User: The target is a tetratricopeptide repeat protein from Verrucomicrobiota: MDILVGASVAELVRDEVYLRSVARVQVKGKTKPVDVFTFTAARGEETDPEFLKWLETYEEALEKFRVRHFTDAKILFSRFLEFYPDDLLAKMYLHRALQYEQAPPDEAWEAIEVFKKK

The starting minibinder is: SNAGLDIEPVKDKDGNVAVLIIPADGKKVSKKDALKALRKALKEAKKDSPEERKKALQAFVDLMEKQ

Structure prediction before any mutation:
């Protein structure tokens, strides 16, 4: 089971844990989308420091994706995947960046994910 | 409530795939309470193998793509 936190919770715990951006999500009952992060590791635990460094490239790629710079996002996600080829989030976003480069979403698209609870 | 937090299960057809921890509307949440909720969720999740965690993340990704 994956553990996710919204941005305001992330800010409260960021000095204790490493987090990774997942998506911007419209949650039922909320007026604004929520930036969602996944737990990656506790600070002070042994973890792969190279992976944590490469997450900077992943985060940059995601920012490019969110501002509709799909070619730049594709390049950066591809670089990340050269080193972490089994990463599910980067693979998903690379696939979307490839699709949107060829067929851009409409102007109202804001990279907001919607999912139903239960 | 959990000290002003919503702890939202995210489910697919096969069960829970994630837990989302966000503030309840209009509530202020302390760092202490946020850490407590996160640690409790991590303790419950730590029983999963690396493969189970990877499958859970994939299931959450699939839910995002449906809507």
């Amino acid at each position: 089971m994956d553990i996710l936190v919204g941005a305001s919770v992330a800010e409260l715990v960021r000095d204790e844990v490493y987090l990774r951006s997942v998506a911007r999500v419209q949650v039922k009952g909320k007026t604004k989308p929520v930036d969602v992060f996944t737990f990656t590791a506790a600070r002070g635990e042994e973890t792969d420091p190279e992976f944590l460094k490469w997450l900077e490239t992943y985060e940059e790629a995601l920012e490019k994706f969110r501002v509709r710079h799909f070619t730049d996002a594709k390049i950066l996600f591809s670089r990340f995947l050269e080193f972490y080829p089994d990463d599910l989030l980067a693979k998903m976003y690379l696939h979307r960046a490839l699709q949107y480069e060829q067929a851009p979403p409409d102007e109202a698209w804001e990279a907001i994910e919607v999912f139903k609870k239960k | 409530s959990n000290a002003g937090l919503d702890i939202e299960p995210v489910k697919d057809k096969d069960g829970n795939v994630a837990v989302l921890i966000i503030p309840a509307d209009g509530k202020k949440v302390s760092k202490k309470d946020a850490l407590k909720a996160l640690r409790k969720a991590l303790k419950e999740a730590k029983k999963d193998s690396p493969e189970e965690r990877k499958k859970a993340l994939q299931a959450f990704v699939d839910l995002m793509e449906k809507q």

Expert: All structures and outcomes here are predictions, with no measurements behind them.

User: Does the binder lose ground with methionine in place of Ala41 and Gln67, and valine in place of Arg53?

Expert: Yes, predicted binding is badly compromised, so the starting design remains the reference. Originally, Ala41 rests on target Ile3, Gln67 meets target Val114, and Arg53 grazes target Met1 and Phe39. The variant cannot be placed reliably, so contacts cannot show which swap is responsible.

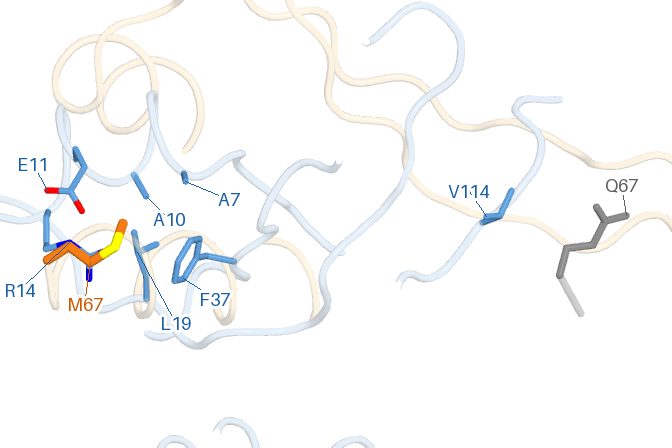
Methionine (orange) in place of Gln67 (gray), overlaid on the earlier pose, with target residues including Arg14, Phe37 and Val114 in blue. Here and below, any dashes link polar atoms that lie close in one sampled model; a bond that most other predictions lack is treated as absent in the text.

User: Would histidine in place of Val19 and tryptophan in place of Leu42 make the binder better?

Expert: Probably not; the prediction looks worse. His19 preserves the backbone hydrogen bonds to target Asp2 and Leu4. Leu42 nestles against target Ile3 and Phe39, whereas tryptophan only skims target Ile3 and Glu45. The large ring may fit poorly, though neither swap is isolated.

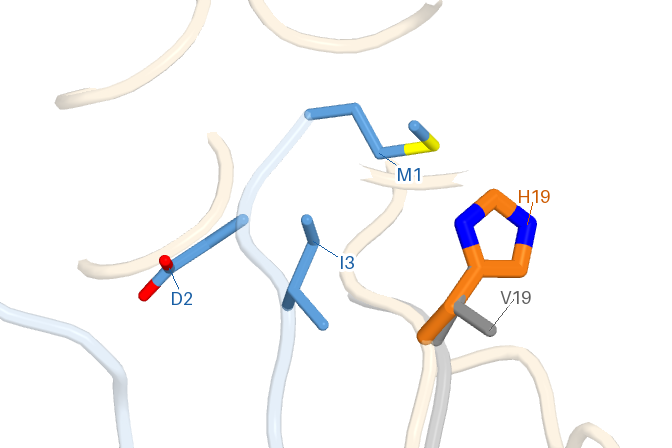
Histidine in place of Val19, beside target Met1, Asp2 and Ile3.

User: Do isoleucine in place of Glu8, lysine in place of Val17 and phenylalanine in place of Ala45 give the target a stronger partner?

Expert: Yes, a stronger predicted partner, which becomes the reference. In the binder's first helix, Ala45 reaches only target Ile3, while phenylalanine also reaches Met1, Asp2 and Phe39. Ile8 gives up a salt bridge to target Lys117, and Lys17 retains the backbone bond to target Asp2. The ring's wider coverage plausibly helps, but the gain belongs to the swaps together.

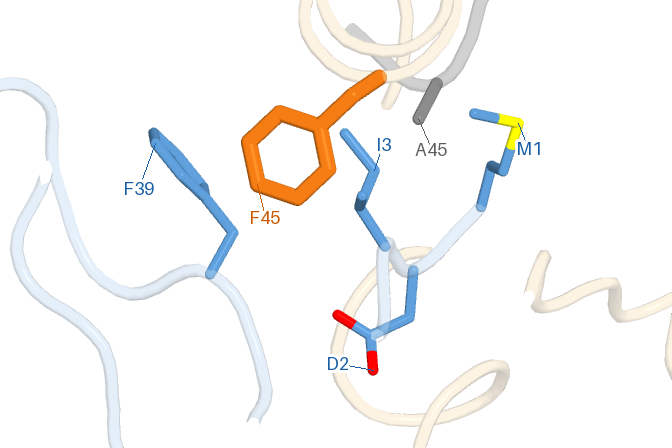
Phenylalanine in place of Ala45, with target Met1, Asp2, Ile3 and Phe39.

User: Which way does binding move with valine in place of Leu20, methionine in place of Ala41 and aspartate in place of Lys66?

Expert: Downward: modelled binding deteriorates. Leu20, on the binder's second strand, contacts target Leu4, Val5 and Val36; valine keeps only Leu4. Met41 still meets target Ile3. Unlike the unengaged lysine, Asp66 forms a salt bridge with target Arg96 and hydrogen bonds with Tyr100 and Trp109, but approaches the target's negative Glu113. Lost packing and repulsion may outweigh the new bonds.

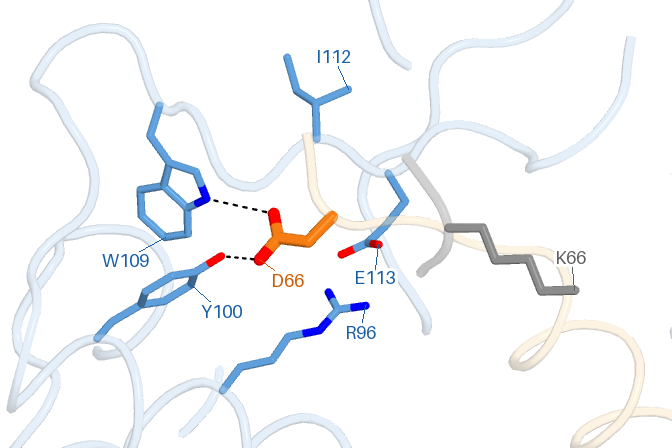
Aspartate in place of Lys66, with the old binder overlaid on the new pose, near target Arg96, Tyr100, Trp109 and Glu113.

User: Do tyrosine in place of Val10 and Ala34, and tryptophan in place of Glu65, compromise binding?

Expert: Yes, severely, by the prediction. Tyr10 firms up a faint contact with target Phe115, Tyr34 trades target Leu12 for Val5, Val9 and Val13, and Trp65 lies against target Met92 and Arg96, where glutamate was loosely engaged. However, binder Ile21 loses its backbone bond to target Gly6, suggesting that the added bulk disturbs strand pairing.

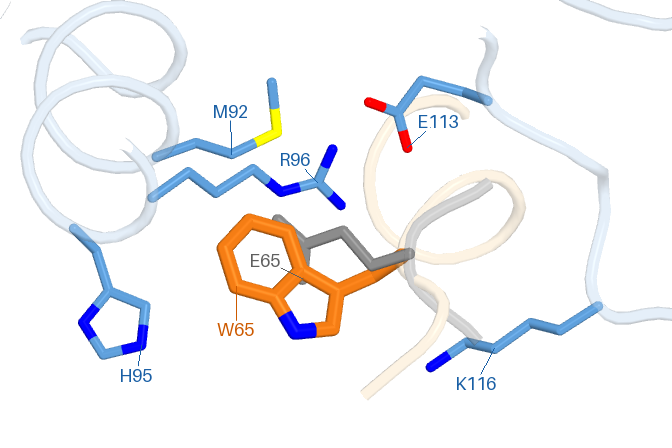
Tryptophan in place of Glu65, near target Met92, Arg96 and Glu113.

User: Would asparagine in place of Asp25, methionine in place of Leu42 and threonine in place of Ala56 improve the binder?

Expert: Probably not; it is computed to be far worse. The binder's loop residue 25 exchanges its salt bridge with target Lys30 for hydrogen bonds to Gly29 and Lys30. Met42 and Thr56 keep their predecessors' partners, but binder Phe45 loses target Met1 and Asp2. Either the missing charge or crowding could contribute.

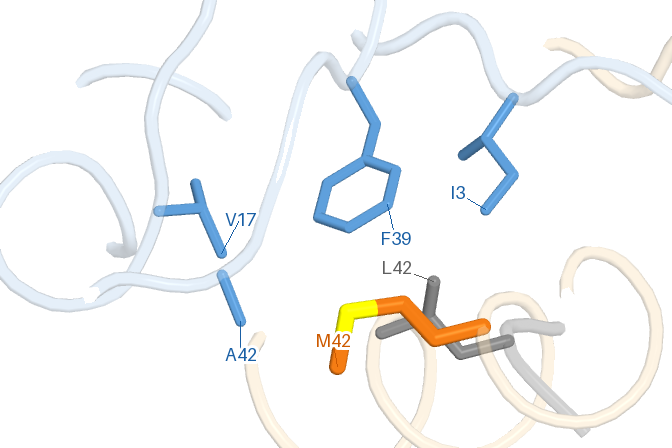
Methionine in place of Leu42, with target Ile3, Val17 and Phe39.

User: Could you check whether alanine in place of Glu52 and Arg53, plus glutamate in place of Leu63, makes a stronger partner?

Expert: It makes a much weaker one in the prediction. Binder positions 52 and 53 only brush the target before and after. Glu63 stays against target Phe115 but lacks leucine's backbone bond to target Lys116, and binder Phe45 loses target Phe39. A charge against an aromatic face may be costly, although this step cannot separate the causes.

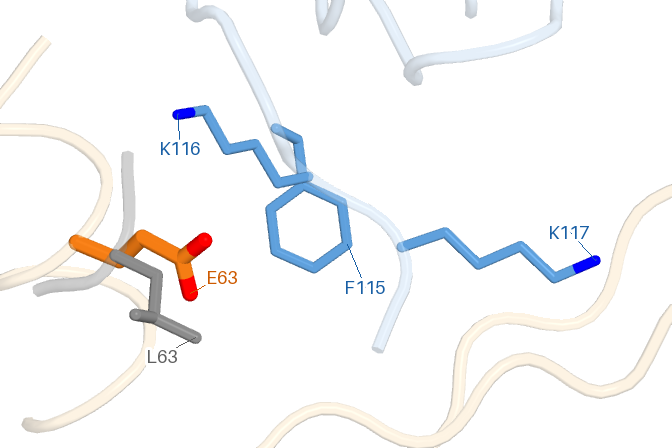
Glutamate in place of Leu63, beside target Phe115, Lys116 and Lys117.

User: For leucine in place of Ala18 and alanine in place of Glu52, indicate the direction of any change.

Expert: Sharply downward for predicted binding. Leu18 adds target Leu4 to alanine's contact with Asp2, while binder position 52 still just grazes target Met1. In the binder's second helix, Ala56 and Leu57 lose target Asp2, and Lys54 loses its hydrogen bond to target Asp86. A larger strand residue may displace that helix.

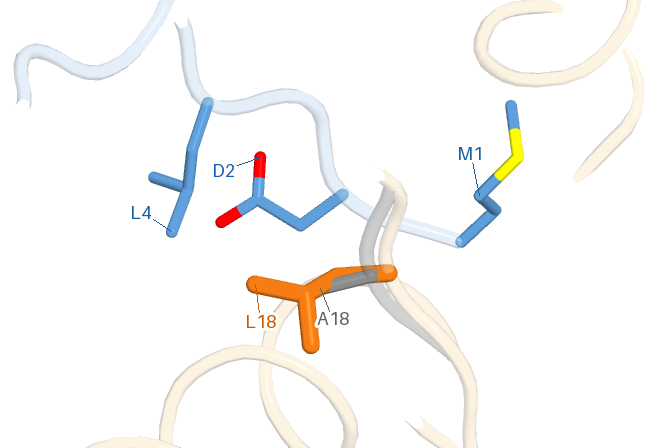
Leucine in place of Ala18, with target Met1, Asp2 and Leu4.

User: Does valine in place of Pro9 compromise binding relative to the reference?

Expert: No, it is a predicted improvement and is carried forward. Neither residue contacts the target consistently, so direct contacts do not explain it. Valine suits strands and supplies the backbone NH that proline lacks, which may steady the binder's first strand. Elsewhere, binder Lys17 gains target Met1, and binder Lys54 takes over from Gln58 against target Leu88.

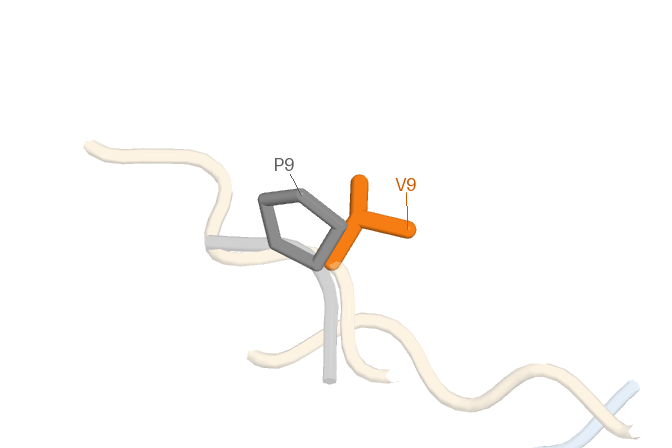
Valine in place of Pro9, with no target residue near enough to draw.

User: Would glutamate in place of Ala18 make the binder better?

Expert: Probably not; the prediction looks far worse. Alanine lightly touches target Asp2 and Leu4, and glutamate only Asp2. Binder Lys54 loses target Asp86 and Leu88, and binder Phe60 loses target Val36. Repulsion from Asp2 is possible, but since the leucine variant also suffers, limited room is the simpler inference.

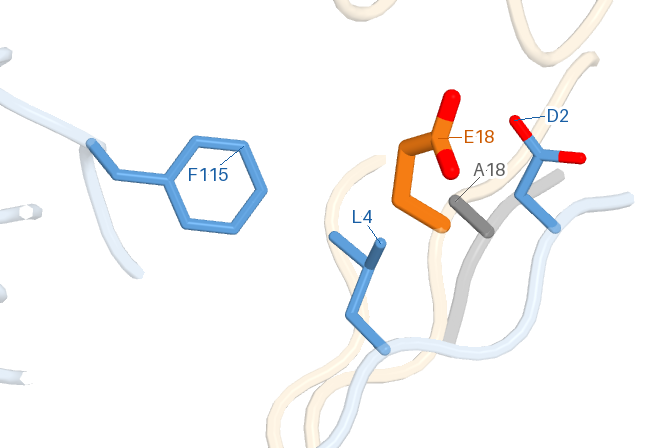
Glutamate in place of Ala18, near target Asp2, Leu4 and Phe115.

User: Does isoleucine in place of Leu20 give the target a stronger partner?

Expert: No, a weaker one is expected. Like valine earlier, isoleucine holds target Leu4 but loses Val5 and Val36. Both replacements branch next to the backbone, so leucine's more distant branch probably fits this hydrophobic patch better. Equal size and similar chemistry do not guarantee equal packing.

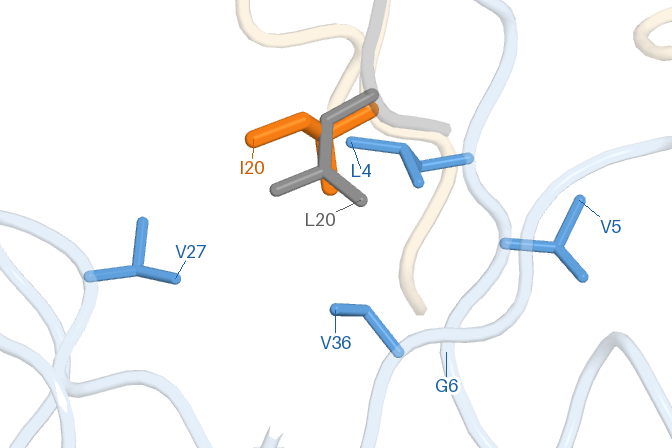
Isoleucine in place of Leu20, with target Leu4, Val5 and Val36.

User: In which direction do glutamate in place of Leu57 and leucine in place of Met64 move binding?

Expert: Downward: computed binding deteriorates greatly. Leu57 sits against target Asp2, Leu88 and Leu89; glutamate loses these contacts and lies near the target's like-charged Asp87. Leu64 keeps target Ala23 and Glu113 and adds Met92. The glutamate seems the likelier cause, though it is not tested alone.

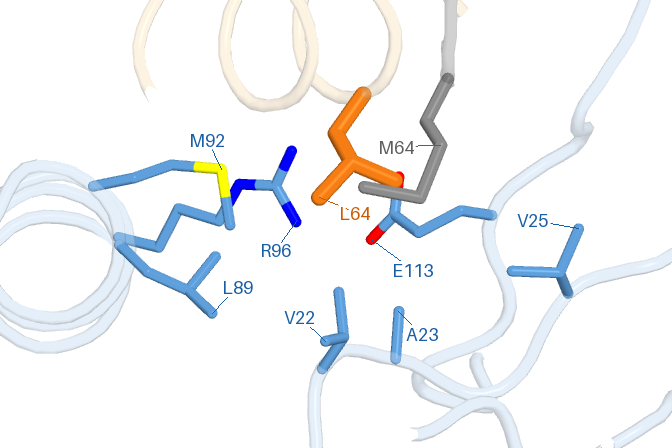
Leucine in place of Met64, near target Ala23, Met92 and Glu113.

User: Do valine in place of Ile8 and lysine in place of Ala41 compromise binding?

Expert: No, the prediction roughly matches the reference, which stays unchanged. Either residue at binder position 8 only skims target Val27. Lys41 keeps alanine's contact with target Ile3 and adds Met1, perhaps using its carbon chain while its charge stays exposed.

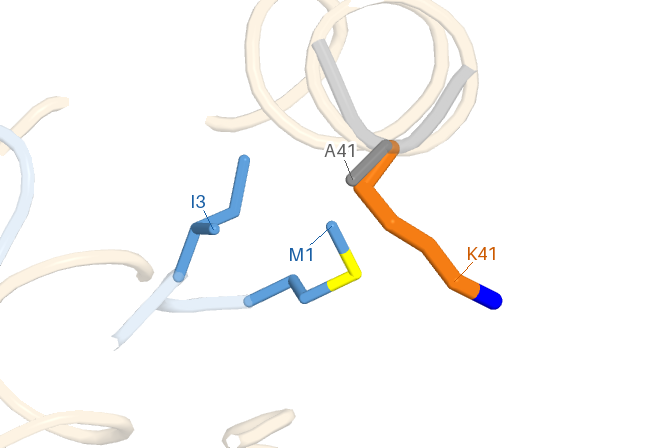
Lysine in place of Ala41, beside target Met1 and Ile3.

User: Would leucine in place of Ala56 be an improvement?

Expert: Probably not; modelled binding looks much worse. Alanine fits against target Met1 and Asp2. Leucine gains a backbone hydrogen bond with Asp2 but loses Met1, while binder Glu44, Phe45 and Lys46 lose target Met1, Phe39 and Glu45, respectively. Extra bulk on the second helix may push the first out of position.

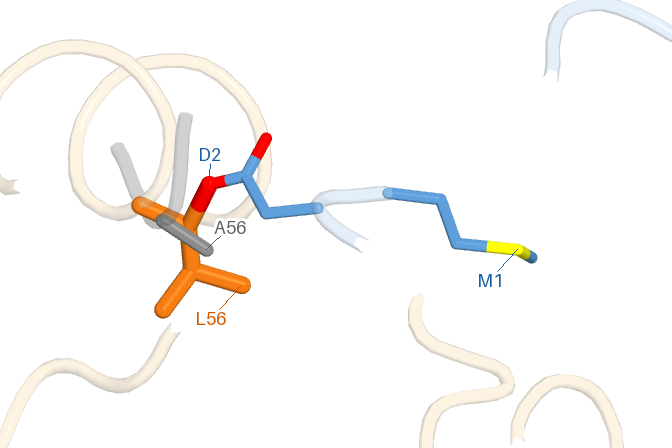
Leucine in place of Ala56, beside target Met1 and Asp2.

User: Could you check whether glutamate in place of Phe60 and methionine in place of Val61 make a stronger partner?

Expert: They make a far weaker predicted partner. Phe60 lies among target Leu4, Val22, Val36 and Phe115, and Val61 brushes target Leu88, Leu89 and Met92. Neither replacement holds a lasting contact, the binder shifts, and its Lys17 loses the backbone bond to target Asp2. Putting a charge in place of a hydrophobic anchor is the probable, but not isolated, cause.

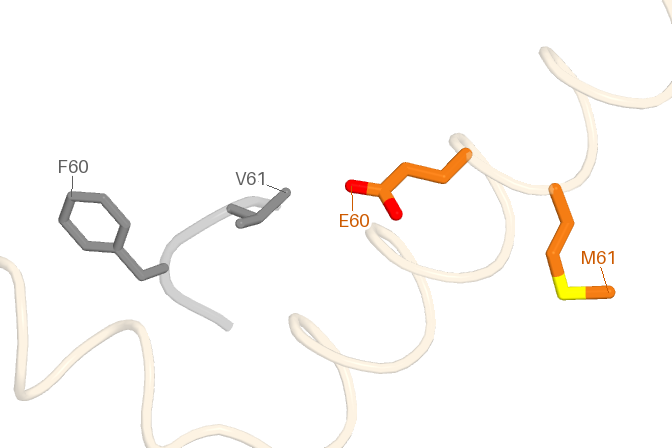
Glutamate in place of Phe60 and methionine in place of Val61, with the old binder overlaid on the new pose and no target residue near enough to draw.

User: For tyrosine in place of Phe45 and alanine in place of Leu63, which way does binding go?

Expert: Upward: predicted binding improves, and both swaps are kept. Tyr45 retains target Ile3 and Phe39 and adds Asp2. Ala63 still meets target Phe115, although the backbone bond to target Lys116 disappears. A ring with a polar tip may suit this partly charged patch, but either swap could supply the gain.

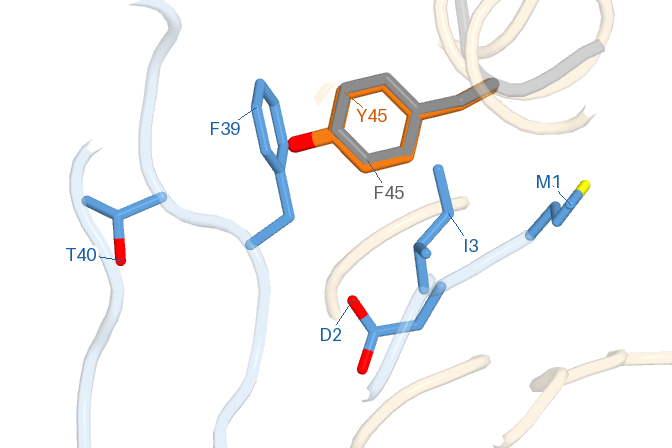
Tyrosine in place of Phe45, with target Asp2, Ile3 and Phe39.

User: Which design is best overall?

Expert: The one carrying Ile8, Val9, Lys17, Tyr45 and Ala63, predicted to be far better than the start: SNAGLDIIVVKDKDGNKAVLIIPADGKKVSKKDALKALRKALKEYKKDSPEERKKALQAFVDAMEKQ

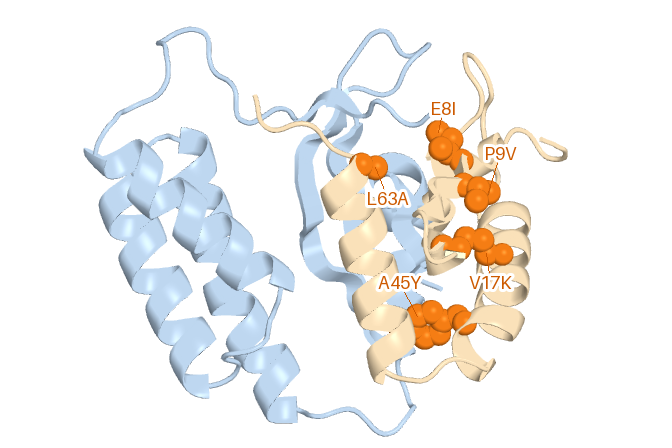
The final complex, with the target pale blue, the binder pale orange and side chains that differ from the start as orange spheres.

User: What does this target want from a binder?

Expert: The predictions favor a strand whose backbone, at binder positions 17, 19 and 21, pairs with target Asp2, Leu4 and Gly6. Hydrophobic side chains surround that pairing: binder Leu20 on target Leu4, Val5 and Val36; binder Leu42 and an aromatic residue at 45 on target Ile3 and Phe39; binder Leu57 on target Leu88 and Leu89; and binder Phe60 among target Leu4, Val22, Val36 and Phe115. The best design also keeps binder Asp6 and Asp25 paired with target Lys30, and has valine instead of proline at binder position 9.

They favor keeping alanine at binder positions 18 and 56 and avoiding isoleucine or valine at 20. Glutamate at 57, 60 or 63 and tryptophan at 42 also look unfavorable, though that evidence comes from combined swaps. New contacts seem to count for little when they disturb the strand pairing or the packing around it.